The nanobody covered a mostly helical patch on an ABM domain-containing protein from Actinomycetes, where small side chains lay among charged ones and an exposed tryptophan. All the structures were computed, and every verdict on binding came from a prediction rather than a measurement.

Target: MSMHETTTLLFRNTMRITDGHMAGFRAAVARAVAFAERHGPQLMVQTFVDEERMLAHSFQLYRDSDAVRAHWRLADPYIREVMEHCRVECFEVFGEPDADVVAGVRSALGDQCVPAFSPRVAGFVRFATAPGA

Starting nanobody: QVQLQESGGGLVQAGGSLRLSCAASAAPISKYIMGWYRQAPGKERAAAAAAGPDGGTYAADSVKGRFTISRDNAKNTVYLQMNSLKPEDTAVYYCAALTFFGAKGSYWGQGTQVTVSS

Backbone model:
């Protein structure tokens, strides 16, 4: 009865923060994450910084390719704001995205980096659910 | 504003081939992600193949090696070459021009029926 979340997609974005832009980057990320929490389709968004290396890592978990499509249409201004403060150094997609999502990732990155796509071997997601809470 | 019209659908026996065409008008397709989607009876519409503006092409696992998308920006046209057709490929096939950025959606054709008989 219960299925694996075999349609889920995990995105990892490694961003090089522009010198002198750490405060702007943190503010833009906070706005983007707040928007995603209220309105976005992601099951999880976590963004971390390594200030010594001026790197950030964003992890985003989507239920499926439809969720990715919805996020990109909704959040474009927030994504653009974040990208004023960084460039994409490495972009990774884990799972099996639909063909148009693959095309969309490559189009969005342009020549910043070549995205990596790694299919799922195994996995699960366990979150505290609150049907009785 | 781009307007899309599919053609080339029809009835074909299993193992056969079809080539679908998608003619675009009112705007060039050069900046869009172009996709072919299909909807079988009682099923959700699913992406079959896509072509990025950079020339990269991608296909769903269920059709890899059998379906090939191509785009001709000079003719403002997208094609889907469908080989080794199976009855489960029976569906309405839609062409779409997509953006992933902004609140603006996507542009879709009206669809063309493909029926694969056994």
């Amino acid at each position: 009865m219960s299925m694996h979340e075999t349609t889920t997609l995990l995105f990892r974005n490694t961003m090089r923060i522009t010198d002198g832009h750490m405060a702007g980057f943190r503010a833009a990320v906070a706005r983007a994450v707040a928007f995603a929490e209220r309105h976005g389709p992601q099951l999880m968004v976590q963004t971390f910084v390594d200030e010594e290396r001026m790197l950030a890592h964003s992890f985003q978990l989507y239920r499926d390719s439809d969720a990715v499509r919805a996020h990109w249409r909704l959040a474009d201004p927030y994504i653009r704001e974040v990208m004023e403060h960084c460039r994409v150094e490495c972009f990774e997609v884990f799972g099996e995205p639909d063909a148009d999502v693959v095309a969309g990732v490559r189009s969005a990155l342009g020549d910043q980096c070549v995205p990596a796509f790694s299919p799922r071997v195994a996995g699960f997601v366990r979150f505290a659910t609150a049907p009785g809470a | 504003q781009v307007q899309l019209q599919e053609s080339g659908g029809g009835l074909v026996q299993a193992g056969g081939s079809l080539r679908l065409s998608c003619a675009a008008s009112a705007a060039p397709i050069s900046k869009y992600i172009m996709g072919w989607y299909r909807q079988a009876p009682g099923k959700e519409r699913a992406a079959a193949a896509a072509a990025g503006p950079d020339g990269g092409t991608y296909a769903a696992d269920s059709v890899k090696g059998r379906f090939t998308i191509s785009r001709d920006n000079a003719k403002n046209t997208v094609y889907l070459q469908m080989n080794s057709l199976k009855p489960e490929d029976t569906a309405v096939y839609y062409c779409a021009a997509l953006t992933f950025f902004g609140a603006k959606g996507s542009y879709w054709g009206q669809g063309t029926q493909v029926t694969v008989s056994s």

Numbering runs sequentially along each chain, without an antibody scheme.

The first mutant combined Y58F and F101D. In CDR2, Tyr58 had packed against target Ala99, Val102, Ala103 and Arg106, also hydrogen-bonding to that arginine; in CDR3, Phe101 had touched target Trp72 and Ala108. The pair was a large loss for predicted binding, with no reliable pose. Losing the hydroxyl or putting a charge on a nonpolar surface could each have been responsible.

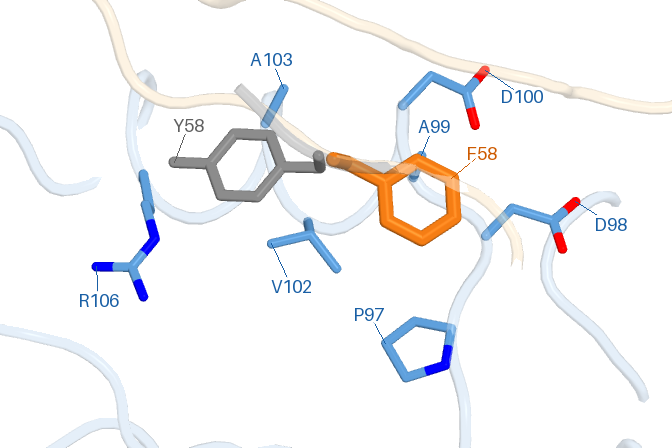
Y58F overlaid on the earlier pose near target Ala99 and Arg106, with the old side chain gray, the new orange and the target blue. Each close-up shows one of several predicted models, with close polar atoms joined by dashes; the text follows the consensus of the predictions, so the two can differ.

Next came F100V, F101Y and A103S, all in CDR3. Phe100 had contacted target Arg69, Trp72, Asp100 and Gly104, Phe101 lay on Trp72 and Ala108, and the binder's Ala103 had no steady partner. This variant was a keeper, predicted to bind better, and became the current lead. Val100 retained target Trp72 and Gly104, Tyr101 added His71 and Ile79, and Ser103 grazed Arg73. Perhaps the smaller valine let the neighboring ring settle in, though no edit was isolated.

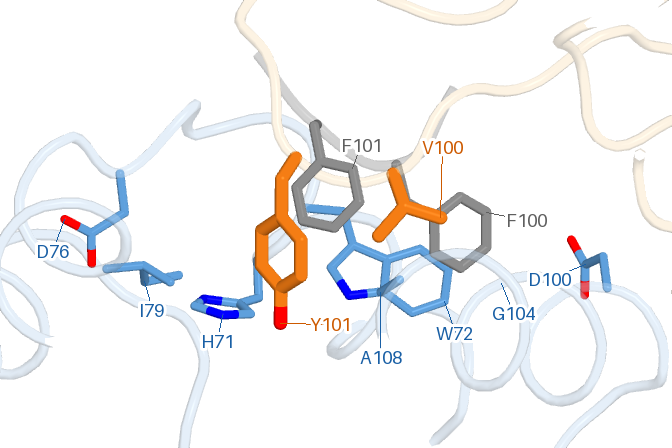
F101Y and F100V with target His71, Trp72, Ile79 and Gly104.

I33M, D54A and Y101F followed. In the current lead, CDR1's Ile33 touched target Ala103 and Gly104, Asp54 formed a salt bridge with Arg106, and Tyr101 held its new contacts. The change seemed to hurt predicted binding badly. No dependable pose emerged; the missing charge pair was one plausible cause among three.

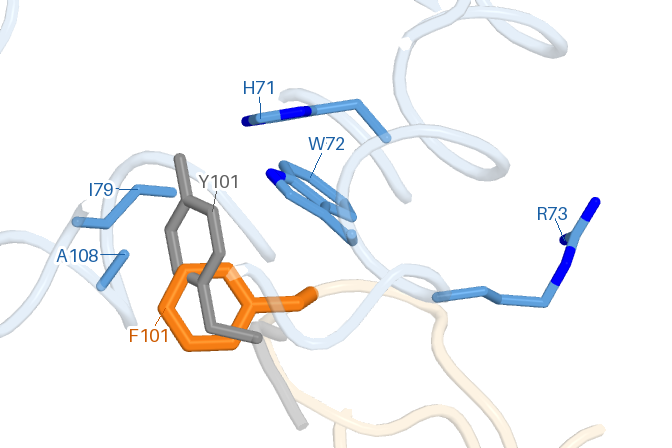
Y101F overlaid on the earlier pose near target His71 and Trp72.

Y58I and G102Q altered the tyrosine beside target Arg106 and a CDR3 glycine that brushed target Trp72 and Ala75. Together they were a severe loss for modelled binding. The nanobody could not be placed confidently, and the blame could not be divided.

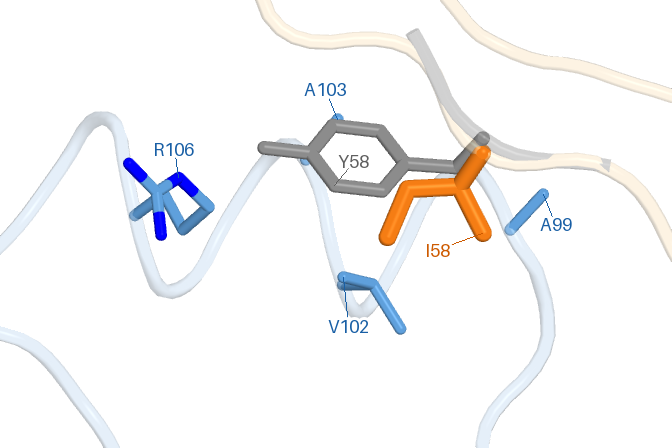
Y58I overlaid on the earlier pose near target Val102 and Arg106.

Y58K alone replaced the ring lying across target Ala99, Val102, Ala103 and Arg106. This variant was dropped, with far worse predicted binding and no settled pose. Lysine lacks a flat packing face and probably brought unwelcome positive charge near the arginine.

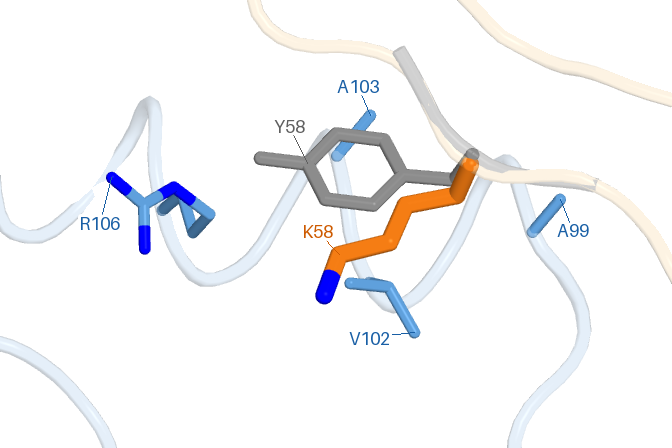
Y58K overlaid on the earlier pose near target Ala99 and Arg106.

P53Y, D54R and Y58L changed three CDR2 residues: the proline on target Ser107 and both partners of Arg106. They seemed to hurt greatly in the prediction, leaving no credible pose. Turning a salt bridge into two facing arginines was an obvious suspect, but an unproven one.

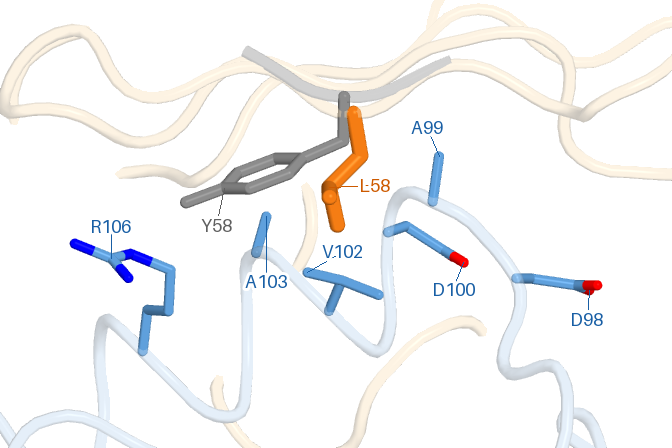
Y58L overlaid on the earlier pose near target Ala103 and Arg106.

Y58I was then tried by itself, removing the ring and hydroxyl that met target Ala99 through Arg106. It was a large predicted loss, without a trustworthy pose. Hydrophobicity alone was apparently insufficient: isoleucine has neither tyrosine's reach nor its hydrogen bond.

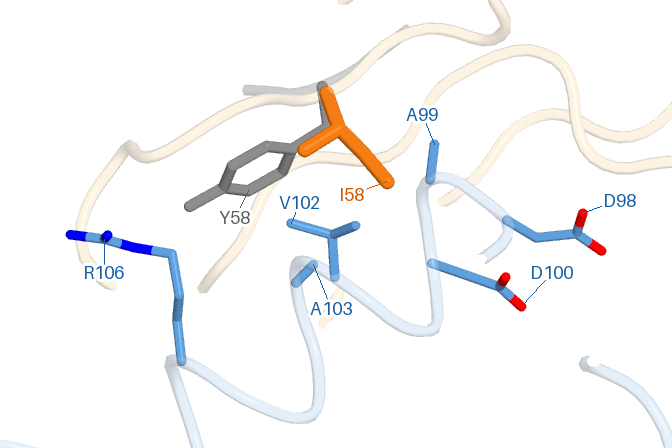
Y58I overlaid on the earlier pose near target Ala99, Val102 and Arg106.

I33V trimmed one carbon from the residue touching target Ala103 and Gly104. The variant was expected to bind better and became the current lead. Val33 kept only the Ala103 contact, while binder Leu98 gained target Trp72 and binder Ala47 left target Asp98. A shorter side chain may have let the nanobody seat more comfortably against the helix.

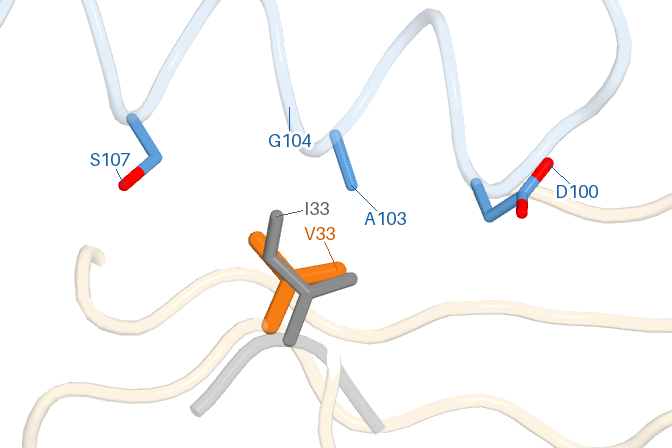
I33V with target Ala103, Gly104 and Ser107.

T99R and G102Q changed two CDR3 residues that only skimmed target Trp72, the glycine also brushing Ala75. The change seemed to help predicted binding greatly, and this mutant took over as the current lead. Gln102 made a backbone-to-backbone hydrogen bond with target Trp72, Val100 gained target Ala108, and Arg99 had no lasting contact. Replacing flexible glycine may have steadied the loop, although the arginine could also have contributed.

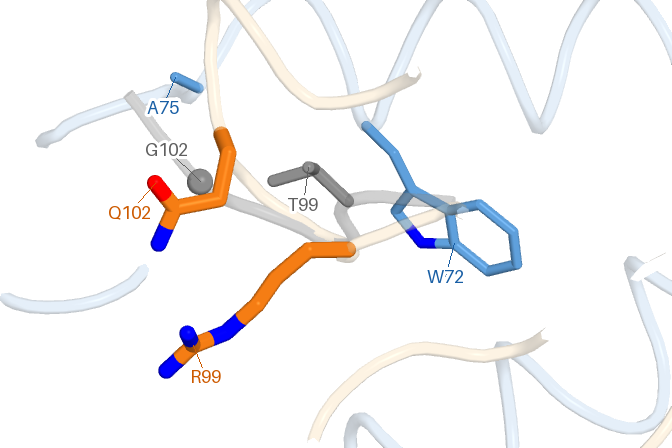
G102Q and T99R with target Trp72 and Ala75.

A50V and Q102I edited the CDR2 alanine resting on target Ala99 and Asp100 and the glutamine bonded to Trp72. They were a heavy loss for predicted binding, and no convincing pose remained. Valine might have crowded a close contact, or branched isoleucine might have distorted the loop.

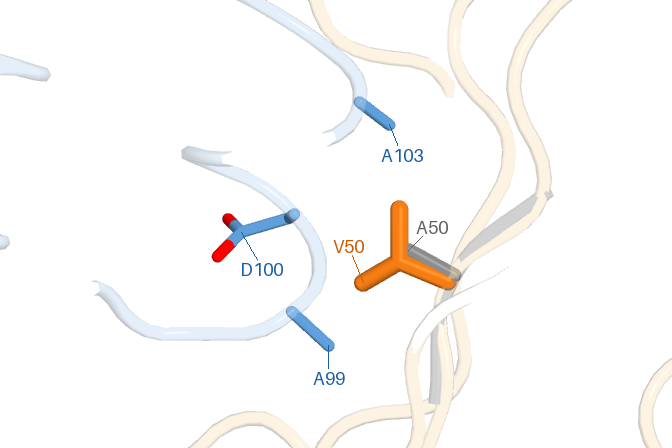
A50V overlaid on the earlier pose near target Ala99 and Asp100.

V33W put the largest side chain where valine had touched target Ala103. The variant was dropped, as it was predicted to bind far worse and had no reliable pose. There was probably no room for an indole so near the helix.

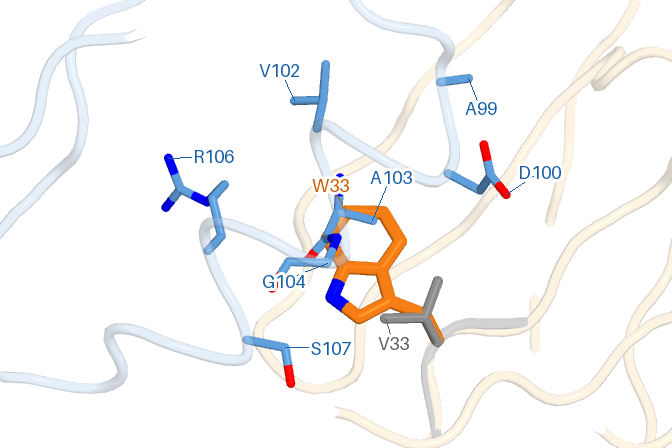
V33W overlaid on the earlier pose near target Ala103, Gly104 and Ser107.

Y58K returned on the current lead, where Tyr58 still spanned target Ala99 through Arg106. It again seemed to hurt predicted binding badly, with no secure placement. The gains elsewhere evidently could not replace the tyrosine.

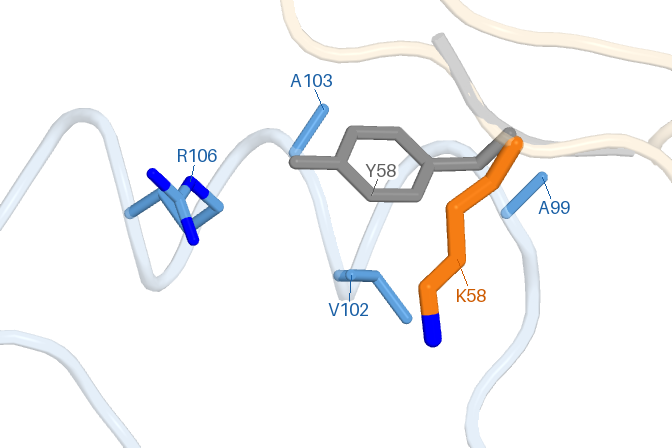
Y58K overlaid on the earlier pose near target Val102 and Arg106.

Y58D offered a negative charge in place of the tyrosine that hydrogen-bonded to target Arg106. This was a large loss for computed binding. The pose shifted, and Asp58 touched only target Ala99. Binder Asp54 lost its salt bridge, and Tyr101 lost a hydrogen bond it had acquired with target His71. Complementary charge apparently could not substitute for the ring's length and packing.

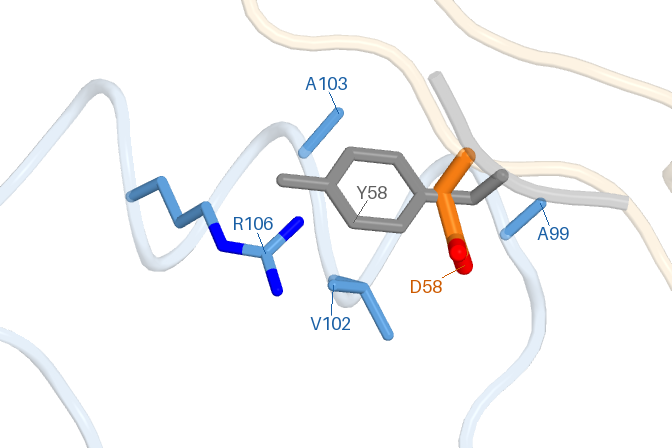
Y58D with target Ala99, Val102, Ala103 and Arg106.

Y58W, V100R and Y101F came together. Tyr58 had held target Arg106, Val100 had packed on Trp72, Gly104 and Ala108, and Tyr101 had bonded to His71 and Trp72. The variant was discarded for far worse predicted binding. With no dependable pose, the extra bulk, the added charge and the lost hydroxyls all remained suspects.

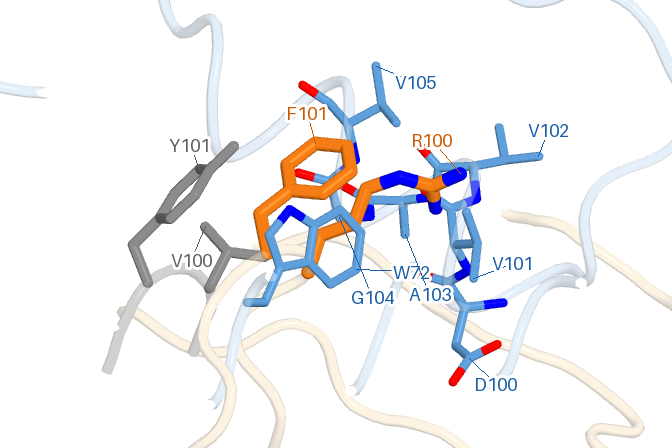
Y101F and V100R overlaid on the earlier pose near target Trp72 and Gly104.

V100F, Y101F and Q102G restored the starting residues at three positions gathered around target Trp72. The change seemed to hurt greatly in the model. Phe100 regained its original contacts, but Phe101 touched only target Asp76 and Ala108, and the Gly102 backbone bonded to Asp76 instead of Trp72. Binder Leu98 also left the tryptophan. This suggested that the three residues collectively set how the loop gripped it.

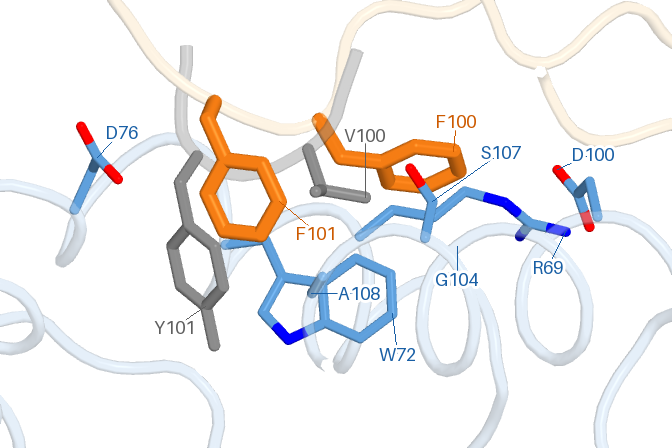
Y101F and V100F with target Arg69, Trp72, Asp76 and Ala108.

K31T, V33I and Q102S changed a CDR1 lysine with no steady contact, the valine on target Ala103 and the glutamine bonded to Trp72. They were a loss for predicted binding. Thr31 found no partner, Ile33 regained target Gly104, and Ser102 kept the backbone bond, which therefore did not require glutamine. Tyr101, however, lost its hydrogen bond to target His71 and its packing on Ala108. The result fitted the earlier preference for valine at 33 without isolating it.

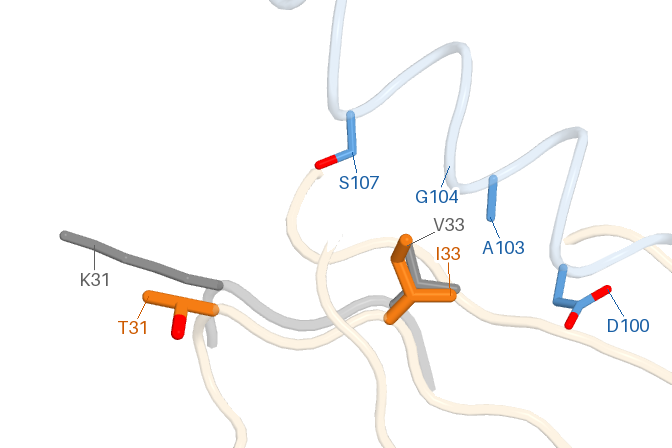
V33I and K31T with target Ala103, Gly104 and Ser107.

A50S, G52R and P53V altered CDR2, where Ala50 met target Ala99 and Asp100, Gly52 grazed Ala103, and Pro53 lay on Ser107. This variant was dropped, with far worse expected binding and no credible pose. Arginine may not have fitted the glycine's space, though either other edit could have mattered.

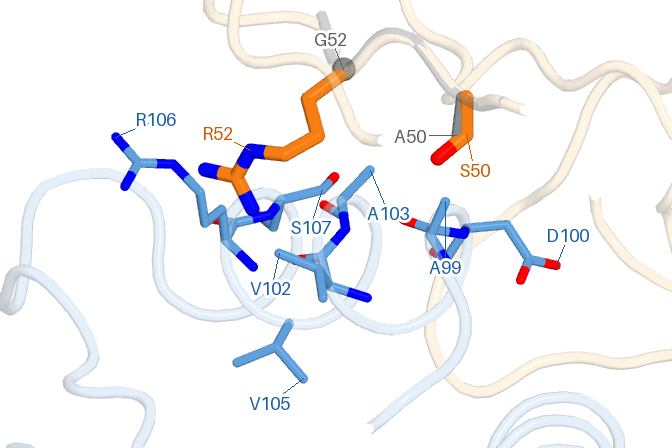
G52R and A50S overlaid on the earlier pose near target Ala99, Ala103 and Arg106.

The best design carried I33V, T99R, F100V, F101Y, G102Q and A103S. It was predicted to bind far better than the start, with a confidently modelled interface.

Final nanobody: QVQLQESGGGLVQAGGSLRLSCAASAAPISKYVMGWYRQAPGKERAAAAAAGPDGGTYAADSVKGRFTISRDNAKNTVYLQMNSLKPEDTAVYYCAALRVYQSKGSYWGQGTQVTVSS

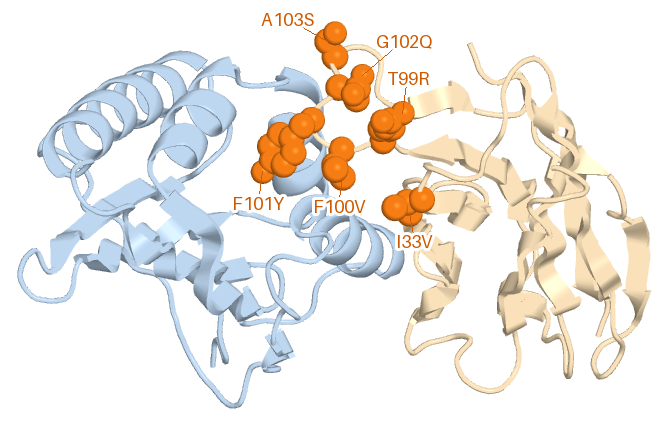
The final complex, with the target pale blue, the binder pale orange and the changed side chains as orange spheres.

The predictions favored two anchors on this target. One was binder Tyr58 lying along the helix from target Ala99 to Arg106, with binder Asp54 pairing with the arginine. Lysine, isoleucine and aspartate each failed alone at 58, while phenylalanine, leucine and tryptophan failed only alongside other edits. The other was CDR3 wrapped around target Trp72, using Leu98, a compact Val100, Tyr101 reaching His71 and Ile79, and a backbone hydrogen bond from Gln102, although these were supported only as a group.

Between the anchors, the models preferred small residues: valine at 33 and, less certainly, the original Ala50, Gly52 and Pro53. Framework Tyr37, never edited, kept its hydrogen bond to target Asp100. The predictions argued against bulk facing target Ala103 and Gly104, positive charge near Arg106, and giving up Tyr58.